The target is a secreted protein from Streptomyces.

Target sequence: MRKRIGLLAAAGALALVGATAPTAAADGHGKGYYGVWASNVNVREVYPDACWNYPSPTNCPGILGQVSAPTQVFVRCQFAGQPVGGNPYWVVVEVPGWTHYGVMASYYIDNRTNWIDGVPTECVWAGG

Starting minibinder sequence: RKKRADAGLYDDMSGEEQRANALFLRTAEENLPPEMADLSGEEMDELHVALMRVFREIWRRLSQ

In silico complex, binder last:
Amino acid sequence: MRKRIGLLAAAGALALVGATAPTAAADGHGKGYYGVWASNVNVREVYPDACWNYPSPTNCPGILGQVSAPTQVFVRCQFAGQPVGGNPYWVVVEVPGWTHYGVMASYYIDNRTNWIDGVPTECVWAGG
Amino acid sequence: RKKRADAGLYDDMSGEEQRANALFLRTAEENLPPEMADLSGEEMDELHVALMRVFREIWRRLSQ
Repeated sequence: MRKRIGLLAAAGALALVGATAPTAAADGHGKGYYGVWASNVNVREVYPDACWNYPSPTNCPGILGQVSAPTQVFVRCQFAGQPVGGNPYWVVVEVPGWTHYGVMASYYIDNRTNWIDGVPTECVWAGG
Repeated sequence: RKKRADAGLYDDMSGEEQRANALFLRTAEENLPPEMADLSGEEMDELHVALMRVFREIWRRLSQ
């Protein structure tokens, strides 16, 4: 099965800059760095498989560490899990200086919408 | 305090219902027609709320 659907988002991002969002809290811009607006936000290990299948504090019990504003994290992919603050999405993130990616509730990502525009649902690492 | 209007949206769902809803949302994402691949974050948020409301009605009927 070919999952090639998400390959072209770059063009759309440029066309949508400044569409309806304020400059400071604009819509998402694909995989990349996003701020965290809270303090001591848990970034969790994504094993076991239950965590991948339905991310939640219960299914993702291992904690790699915490991130706090104004740290930026690289958001790689997003998918639904246990809602936090009314936001049903969780994101896989790479934190600068850390050696492993983790998962955190998207609620804490500094982005105007719950779904982050241009971030894919399939987590693909080049060679990784 | 990011999206205050969304804060209580899932509060009256059980854990089982929330998990089933998440699967429903993921399935919908996997089957979006190509014309919908470029929805903005706001459009996706609206779509998923609409899907969640449909899911809840079906879930309620199946649970009676």

All structures and binding outcomes described here are computed predictions rather than measurements.

## Round 1: K3E+D6F+Y10F+V54R

The combination K3E+D6F+Y10F+V54R is predicted to strengthen binding greatly. In the binder's N-terminal loop, K3 only grazes the like-charged target R112, whereas E3 forms a salt bridge with it and makes backbone hydrogen bonds to target R112 and N114. F6 exchanges the aspartate's hydrogen bond to target N114 for packing against target P88, Y89 and N114. F10 keeps the tyrosine's contacts, and binder position 54 makes no lasting contact.

Charge complementarity and added aromatic packing plausibly explain the gain, although no substitution is tested alone. This variant becomes the running best.

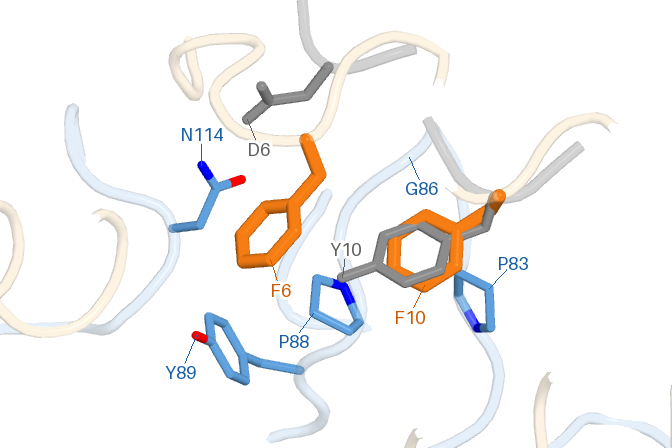
Y10F and D6F near target P83, G86, P88, Y89 and N114, with old side chains in gray, new ones in orange and target residues in blue. Dashes in these pictures mark polar contacts in a single prediction; the text follows the consensus of the predictions, so the two can differ.

## Round 2: S40R

S40R is predicted to weaken binding considerably. The loop serine lightly touches target D117, while the arginine lies against target A26 and D117. Elsewhere, binder R1 loses target W37, K2 changes hydrogen-bond partners, and E30 approaches the like-charged target E122. These distant changes may outweigh any benefit of placing arginine beside an aspartate. S40 stays.

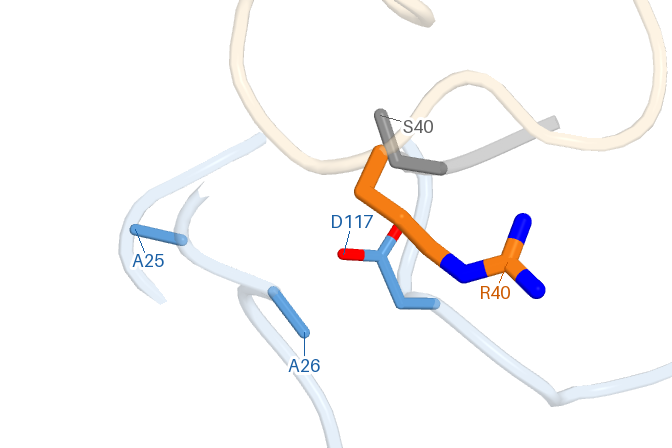
S40R beside target A25, A26 and D117.

## Round 3: R4V+F10R+E29S+E42V

With R4V+F10R+E29S+E42V, the design is predicted to bind far worse. It cannot be placed reliably, so only the old contacts offer clues. Binder F10 rests on target P83, G86 and P88, E29 hydrogen-bonds to target A80 and T121, and E42 pairs with target R112, while R4 has no stable partner. Disturbing any of the three contacting residues could be responsible, and the set is dropped.

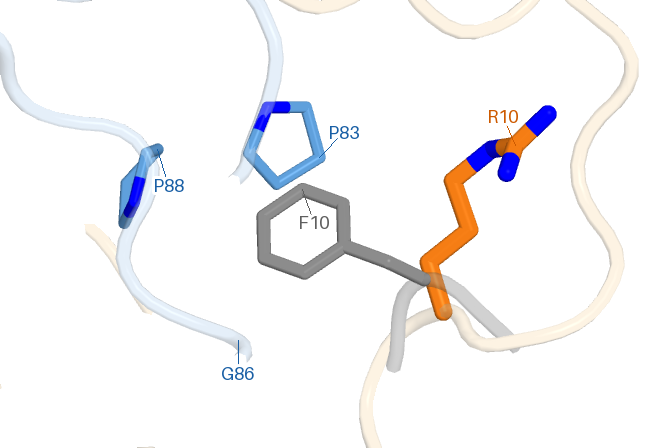
F10R overlaid on the earlier pose, with target P83, G86 and P88.

## Round 4: A5E+F6R+R19V+D45Q

A5E+F6R+R19V+D45Q is predicted to destabilize the complex severely, and no dependable pose emerges. In the running best, binder A5 skims target N114, F6 covers target P88 and Y89, R19 leans on target Y54, and D45 hydrogen-bonds to the backbone of target N114 and W115. Lost packing at positions 6 and 19 is a possible cause, but the effects cannot be separated. None is kept.

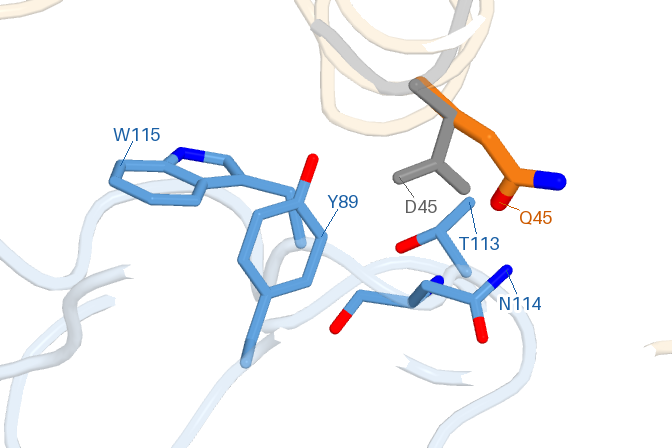
D45Q superimposed on the earlier pose, near target Y89, T113, N114 and W115.

## Round 5: F10Y+E29A+E30N+D45L

The variant F10Y+E29A+E30N+D45L is predicted to bind much worse, and its position is uncertain. Alanine and leucine side chains cannot reproduce the hydrogen bonds from binder E29 to target A80 and T121, or from D45 to target N114 and W115. Those losses seem likelier causes than a hydroxyl added to F10 or a change at the peripheral E30. The running best stands.

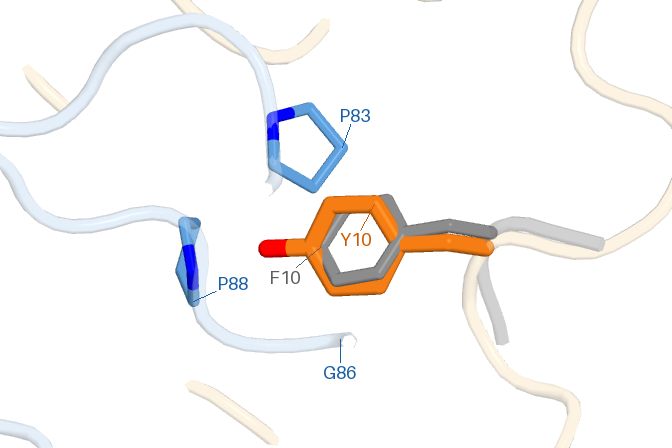
F10Y placed on the earlier pose, beside target P83, G86 and P88.

## Round 6: L23R

L23R is predicted to stabilize the complex. Neither side chain at this position in the binder's first helix holds a contact with the target. Nearby, binder R26 gains packing against target N53 and a hydrogen bond to the backbone of target A80, while binder A22, L25 and E29 give up contacts around target A80 and G81. This exchange does not clearly explain the improvement. R23 is carried forward.

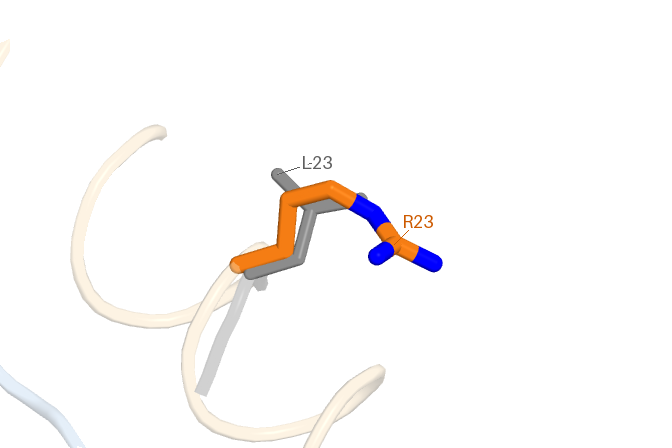
L23R, with no target residue close enough to be drawn.

## Round 7: E29I

E29I is predicted to weaken binding sharply. Isoleucine, in the first helix, lies against target W115 and T121 but cannot make the glutamate's hydrogen bond to T121. Binder K2 and E3 also lose contacts with target N114. Hydrophobic packing here is apparently no substitute for a polar partner to the threonine, and E29 remains.

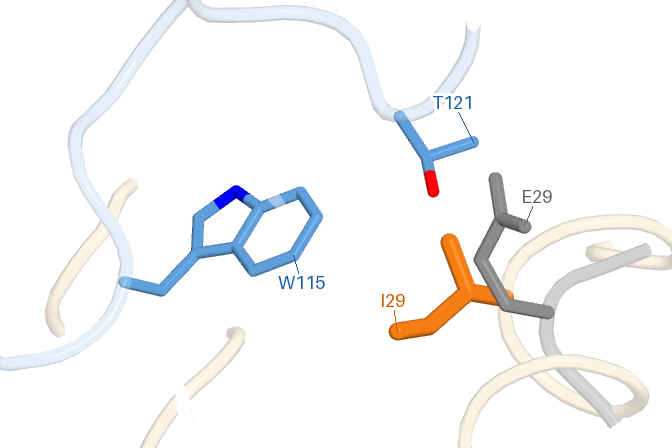
E29I next to target W115 and T121.

## Round 8: D45H

On its own, D45H is predicted to destabilize the complex greatly, leaving no trustworthy pose. From the binder's second helix, the aspartate hydrogen-bonds to the backbone of target N114 and W115. A bulky, rigid imidazole probably cannot present its polar atoms in the geometry this backbone requires. The substitution is discarded.

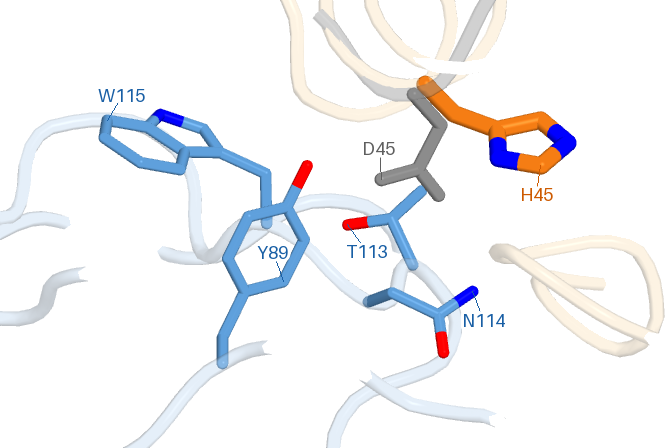
D45H overlaid on the earlier pose, with target Y89, T113, N114 and W115.

## Round 9: R1I+K2F+E29D+S40A

The design carrying R1I+K2F+E29D+S40A is predicted to bind far worse, with no well-defined placement. In the running best, binder R1 meets target W37, and K2 hydrogen-bonds to target S106, T113 and N114, which a phenyl ring cannot do. Aspartate at binder position 29 may also fall short of target T121, whereas S40 has little contact to lose. The cause is not isolated, and the set is rejected.

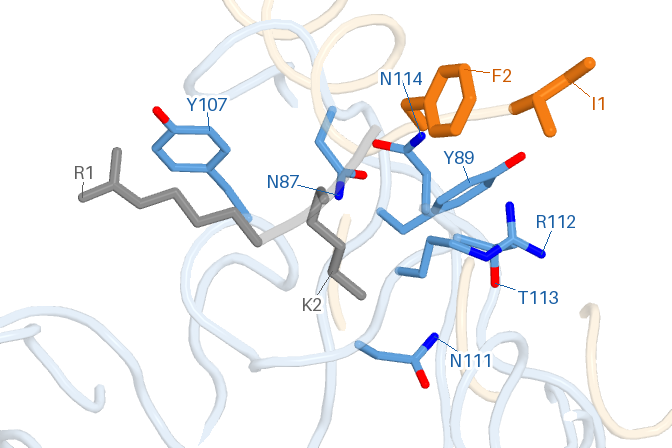
K2F and R1I on the earlier pose, near target Y107, N111, R112, T113 and N114.

## Round 10: R1H+Q18L+R26I+E42Y

Together, R1H+Q18L+R26I+E42Y are predicted to weaken binding drastically. The new contacts cannot be assigned, but isoleucine has no way to replace the hydrogen bonds from binder R26 to the backbone of target W52, N53 and A80. Nor can tyrosine keep the salt bridge between binder E42 and target R112. The packing of R1 on target W37 and Q18 on target P83 may suffer too. The running best is unchanged.

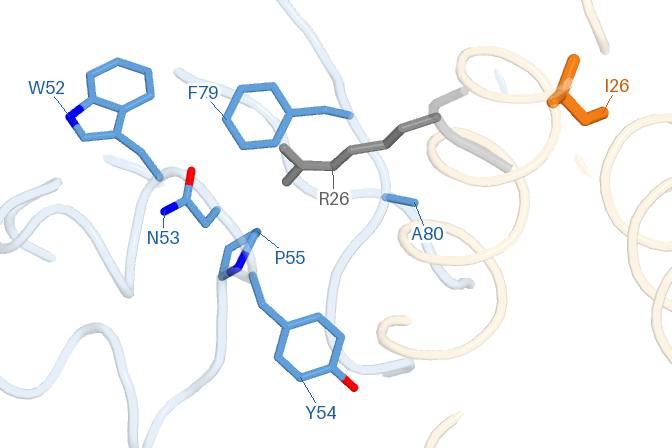
R26I superimposed on the earlier pose, among target W52, N53, Y54, P55, F79 and A80.

## Round 11: R26K+E29I+L39I+H48D

R26K+E29I+L39I+H48D is predicted to destabilize the complex strongly, and the pose is unresolved. E29I is already costly alone. Lysine keeps the charge of binder R26 but lacks the branched guanidinium that can bridge backbone carbonyls, and H48D removes a ring that sits against target Y89 and W115. Binder L39 only brushes target D117. How much these further substitutions matter is unknown, and none is retained.

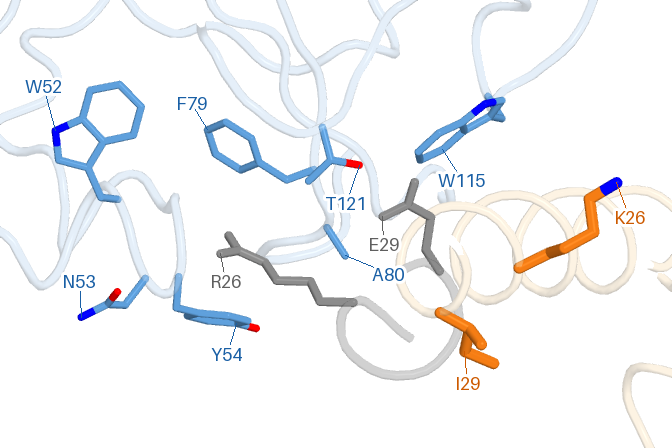
R26K and E29I on the earlier pose, with target W52, N53, F79, A80, W115 and T121.

## Round 12: M44L

With M44L, the design is predicted to bind much worse and cannot be positioned with confidence. The methionine, in the second helix, rests against target W115. Leucine is also hydrophobic, but shorter and branched, which suggests that fitting against the indole depends on reach and flexibility. M44 is kept.

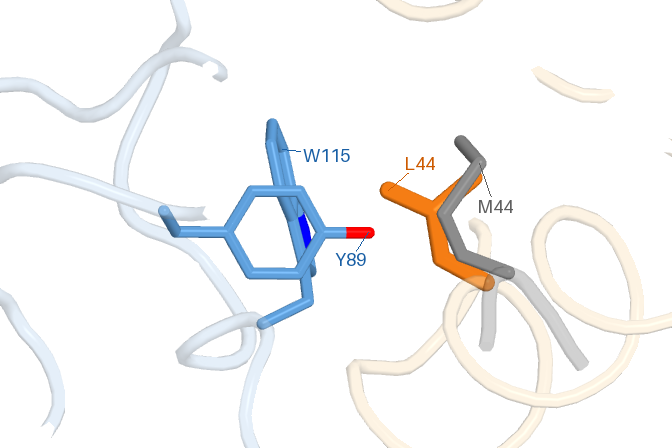
M44L beside target Y89 and W115.

## Round 13: G41Y

G41Y is predicted to weaken binding severely, and no credible pose results. The glycine, near the start of the second helix, lies just within reach of target D27, T113, W115 and D117. A large aromatic side chain probably has no room there and may prevent the helix from approaching. The glycine stays.

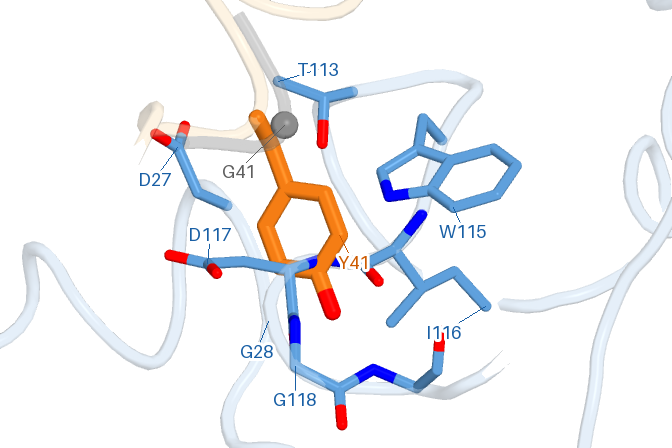
G41Y overlaid on the earlier pose, near target D27, T113, W115 and D117.

## Round 14: E30R+D45Q

E30R+D45Q is predicted to strengthen binding. Binder E30 has no persistent partner, whereas R30 forms a salt bridge with target E122. Q45 preserves the hydrogen bonds to the backbone of target N114 and W115 and, while giving up other contacts with N114, packs against target T113. Its flexible amide apparently serves without a negative charge, which suggests that D45Q alone does not account for round 4. Either substitution could supply the gain, and both enter the running best.

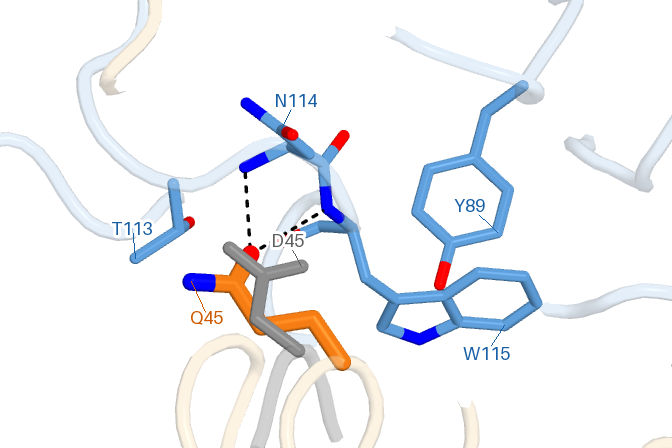
D45Q with target Y89, T113, N114 and W115.

## Round 15: E29I

Applied to the updated running best, E29I is again predicted to destabilize the complex greatly. Packing against target W115 and T121 survives, but the hydrogen bond to T121 disappears, and binder K2 loses contacts with target S106 and N114. The repetition supports the inference that the polar end of E29 matters, and the glutamate is retained.

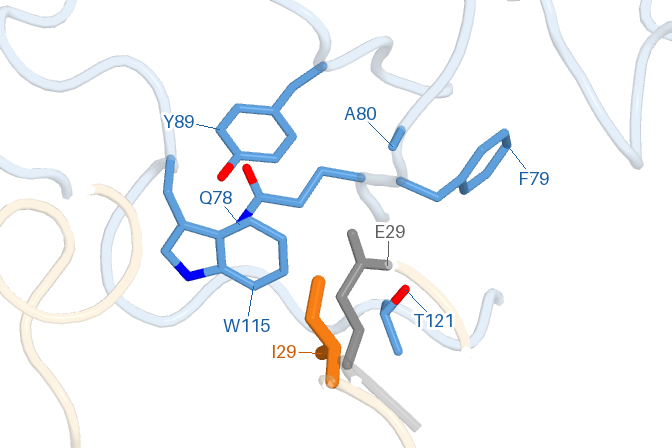
E29I among target Q78, F79, A80, Y89, W115 and T121.

## Round 16: S40R

S40R is predicted to weaken binding considerably in this background too. Like the serine, the arginine merely grazes target D117, while binder R1, K2 and E3 lose contacts with target D110, N114 and R112, respectively. Local contacts do not explain the penalty, although both tests of S40R disturb the binder's N-terminus. The serine remains.

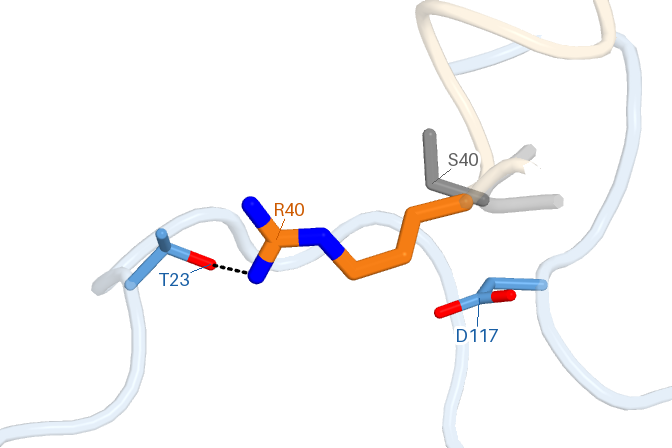
S40R near target T23 and D117.

## Round 17: L39N

The L39N variant is predicted to bind far worse and has no reliable placement. The leucine's marginal contact with target D117 hardly accounts for this. It may instead support the loop leading into the binder's second helix, a role that a small polar residue could fill poorly. L39 is kept.

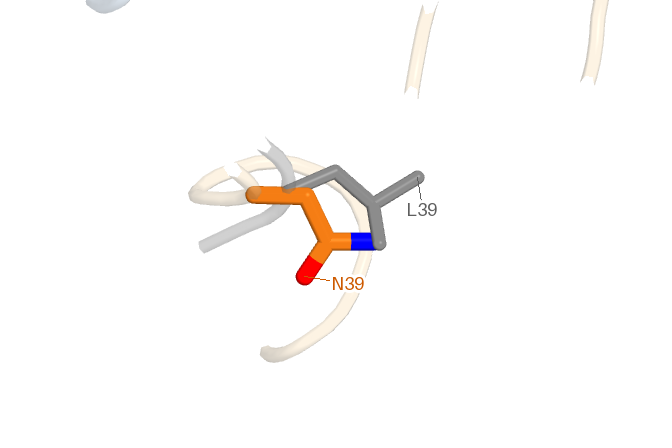
L39N on the earlier pose, with no target residue near enough to be drawn.

## Round 18: F10Y

F10Y, which restores the starting residue, is predicted to stabilize the complex. The ring still lies on target P83 and P88, though no longer on G86, and the hydroxyl shows no hydrogen bond to the target. Binder E29 gains packing against target F79, while A22, R30 and H48 lose their contacts with target A80, E122 and W115, respectively.

These changes offer no clear reason for the gain, but the result suggests that Y10F is not the source of the improvement in round 1. Y10 joins the running best.

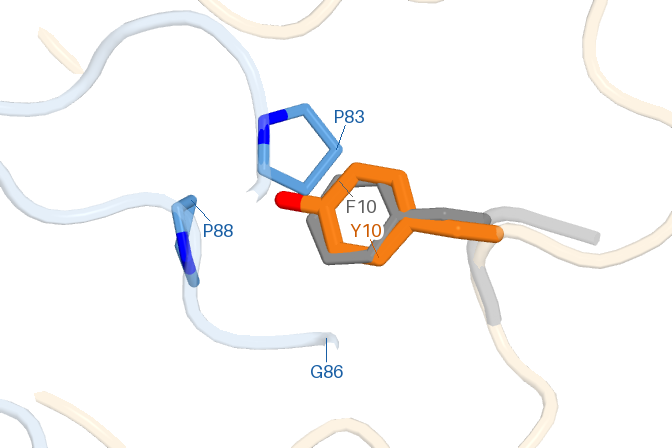
F10Y beside target P83, G86 and P88.

## Round 19: E3K+F6A+R19E+Q45D

E3K+F6A+R19E+Q45D is predicted to weaken binding greatly, and the binder shifts on the target. K3 loses the glutamate's hold on target R112, and A6 only brushes target G86 where the phenylalanine covers target P88, Y89 and N114. Binder R1 and K2 lose contacts as well. Because E19 still meets target Y54 and D45 keeps the bonds to the target backbone, release of the N-terminal loop is the likelier cause. The variant is discarded.

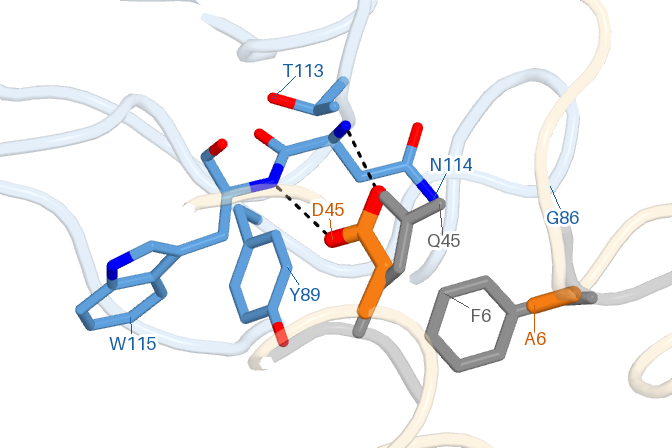
Q45D and F6A, with the old binder laid onto the new pose, near target G86, Y89, T113, N114 and W115.

## The resulting design

The best design overall comes from round 18. It differs from the start by K3E+D6F+L23R+E30R+D45Q+V54R, has a confidently modelled interface, and is predicted to bind far better.

Final sequence: RKERAFAGLYDDMSGEEQRANARFLRTAERNLPPEMADLSGEEMQELHVALMRRFREIWRRLSQ

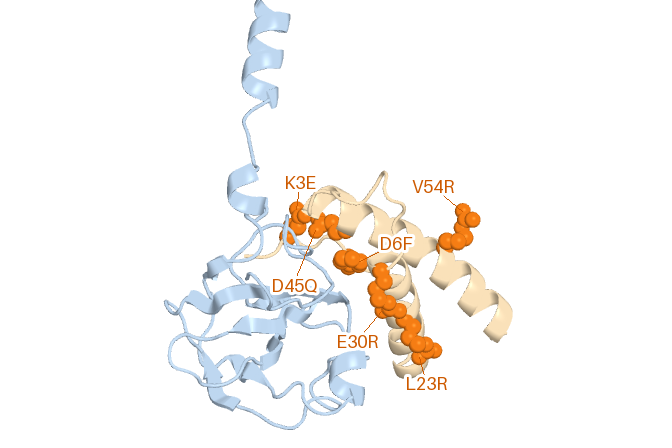
The final complex, with the target in pale blue, the binder in pale orange and side chains that differ from the start as orange spheres.

The predictions favor a binder whose N-terminal loop follows target residues 106 to 114, with a hydrogen-bonding lysine at position 2 and an acidic residue at position 3 facing target R112. They also favor aromatic rings on the target's proline-rich loop, namely F6 against target P88 and Y89, and Y10 against target P83 and P88.

In the first helix, the preferred arrangement has R26 bonding to the backbone of target W52 and N53, and E29 combining packing against target W115 with a hydrogen bond to target T121. Arginine is preferred to leucine at position 23, despite making no lasting contact. In the second helix, the models favor a small residue at 41, an acid at 42 near target R112, methionine at 44 against target W115, glutamine or aspartate at 45 for the backbone of target N114 and W115, and histidine at 48 against target Y89. Support for binder positions 2, 3, 6, 26, 42 and 48 comes only from contacts and combined substitutions.

The predictions argue most directly against isoleucine at binder position 29, asparagine at 39, arginine at 40, tyrosine at 41, leucine at 44 and histidine at 45. Around target W115 in particular, they favor precise shape and intact hydrogen bonds over added bulk or hydrophobicity.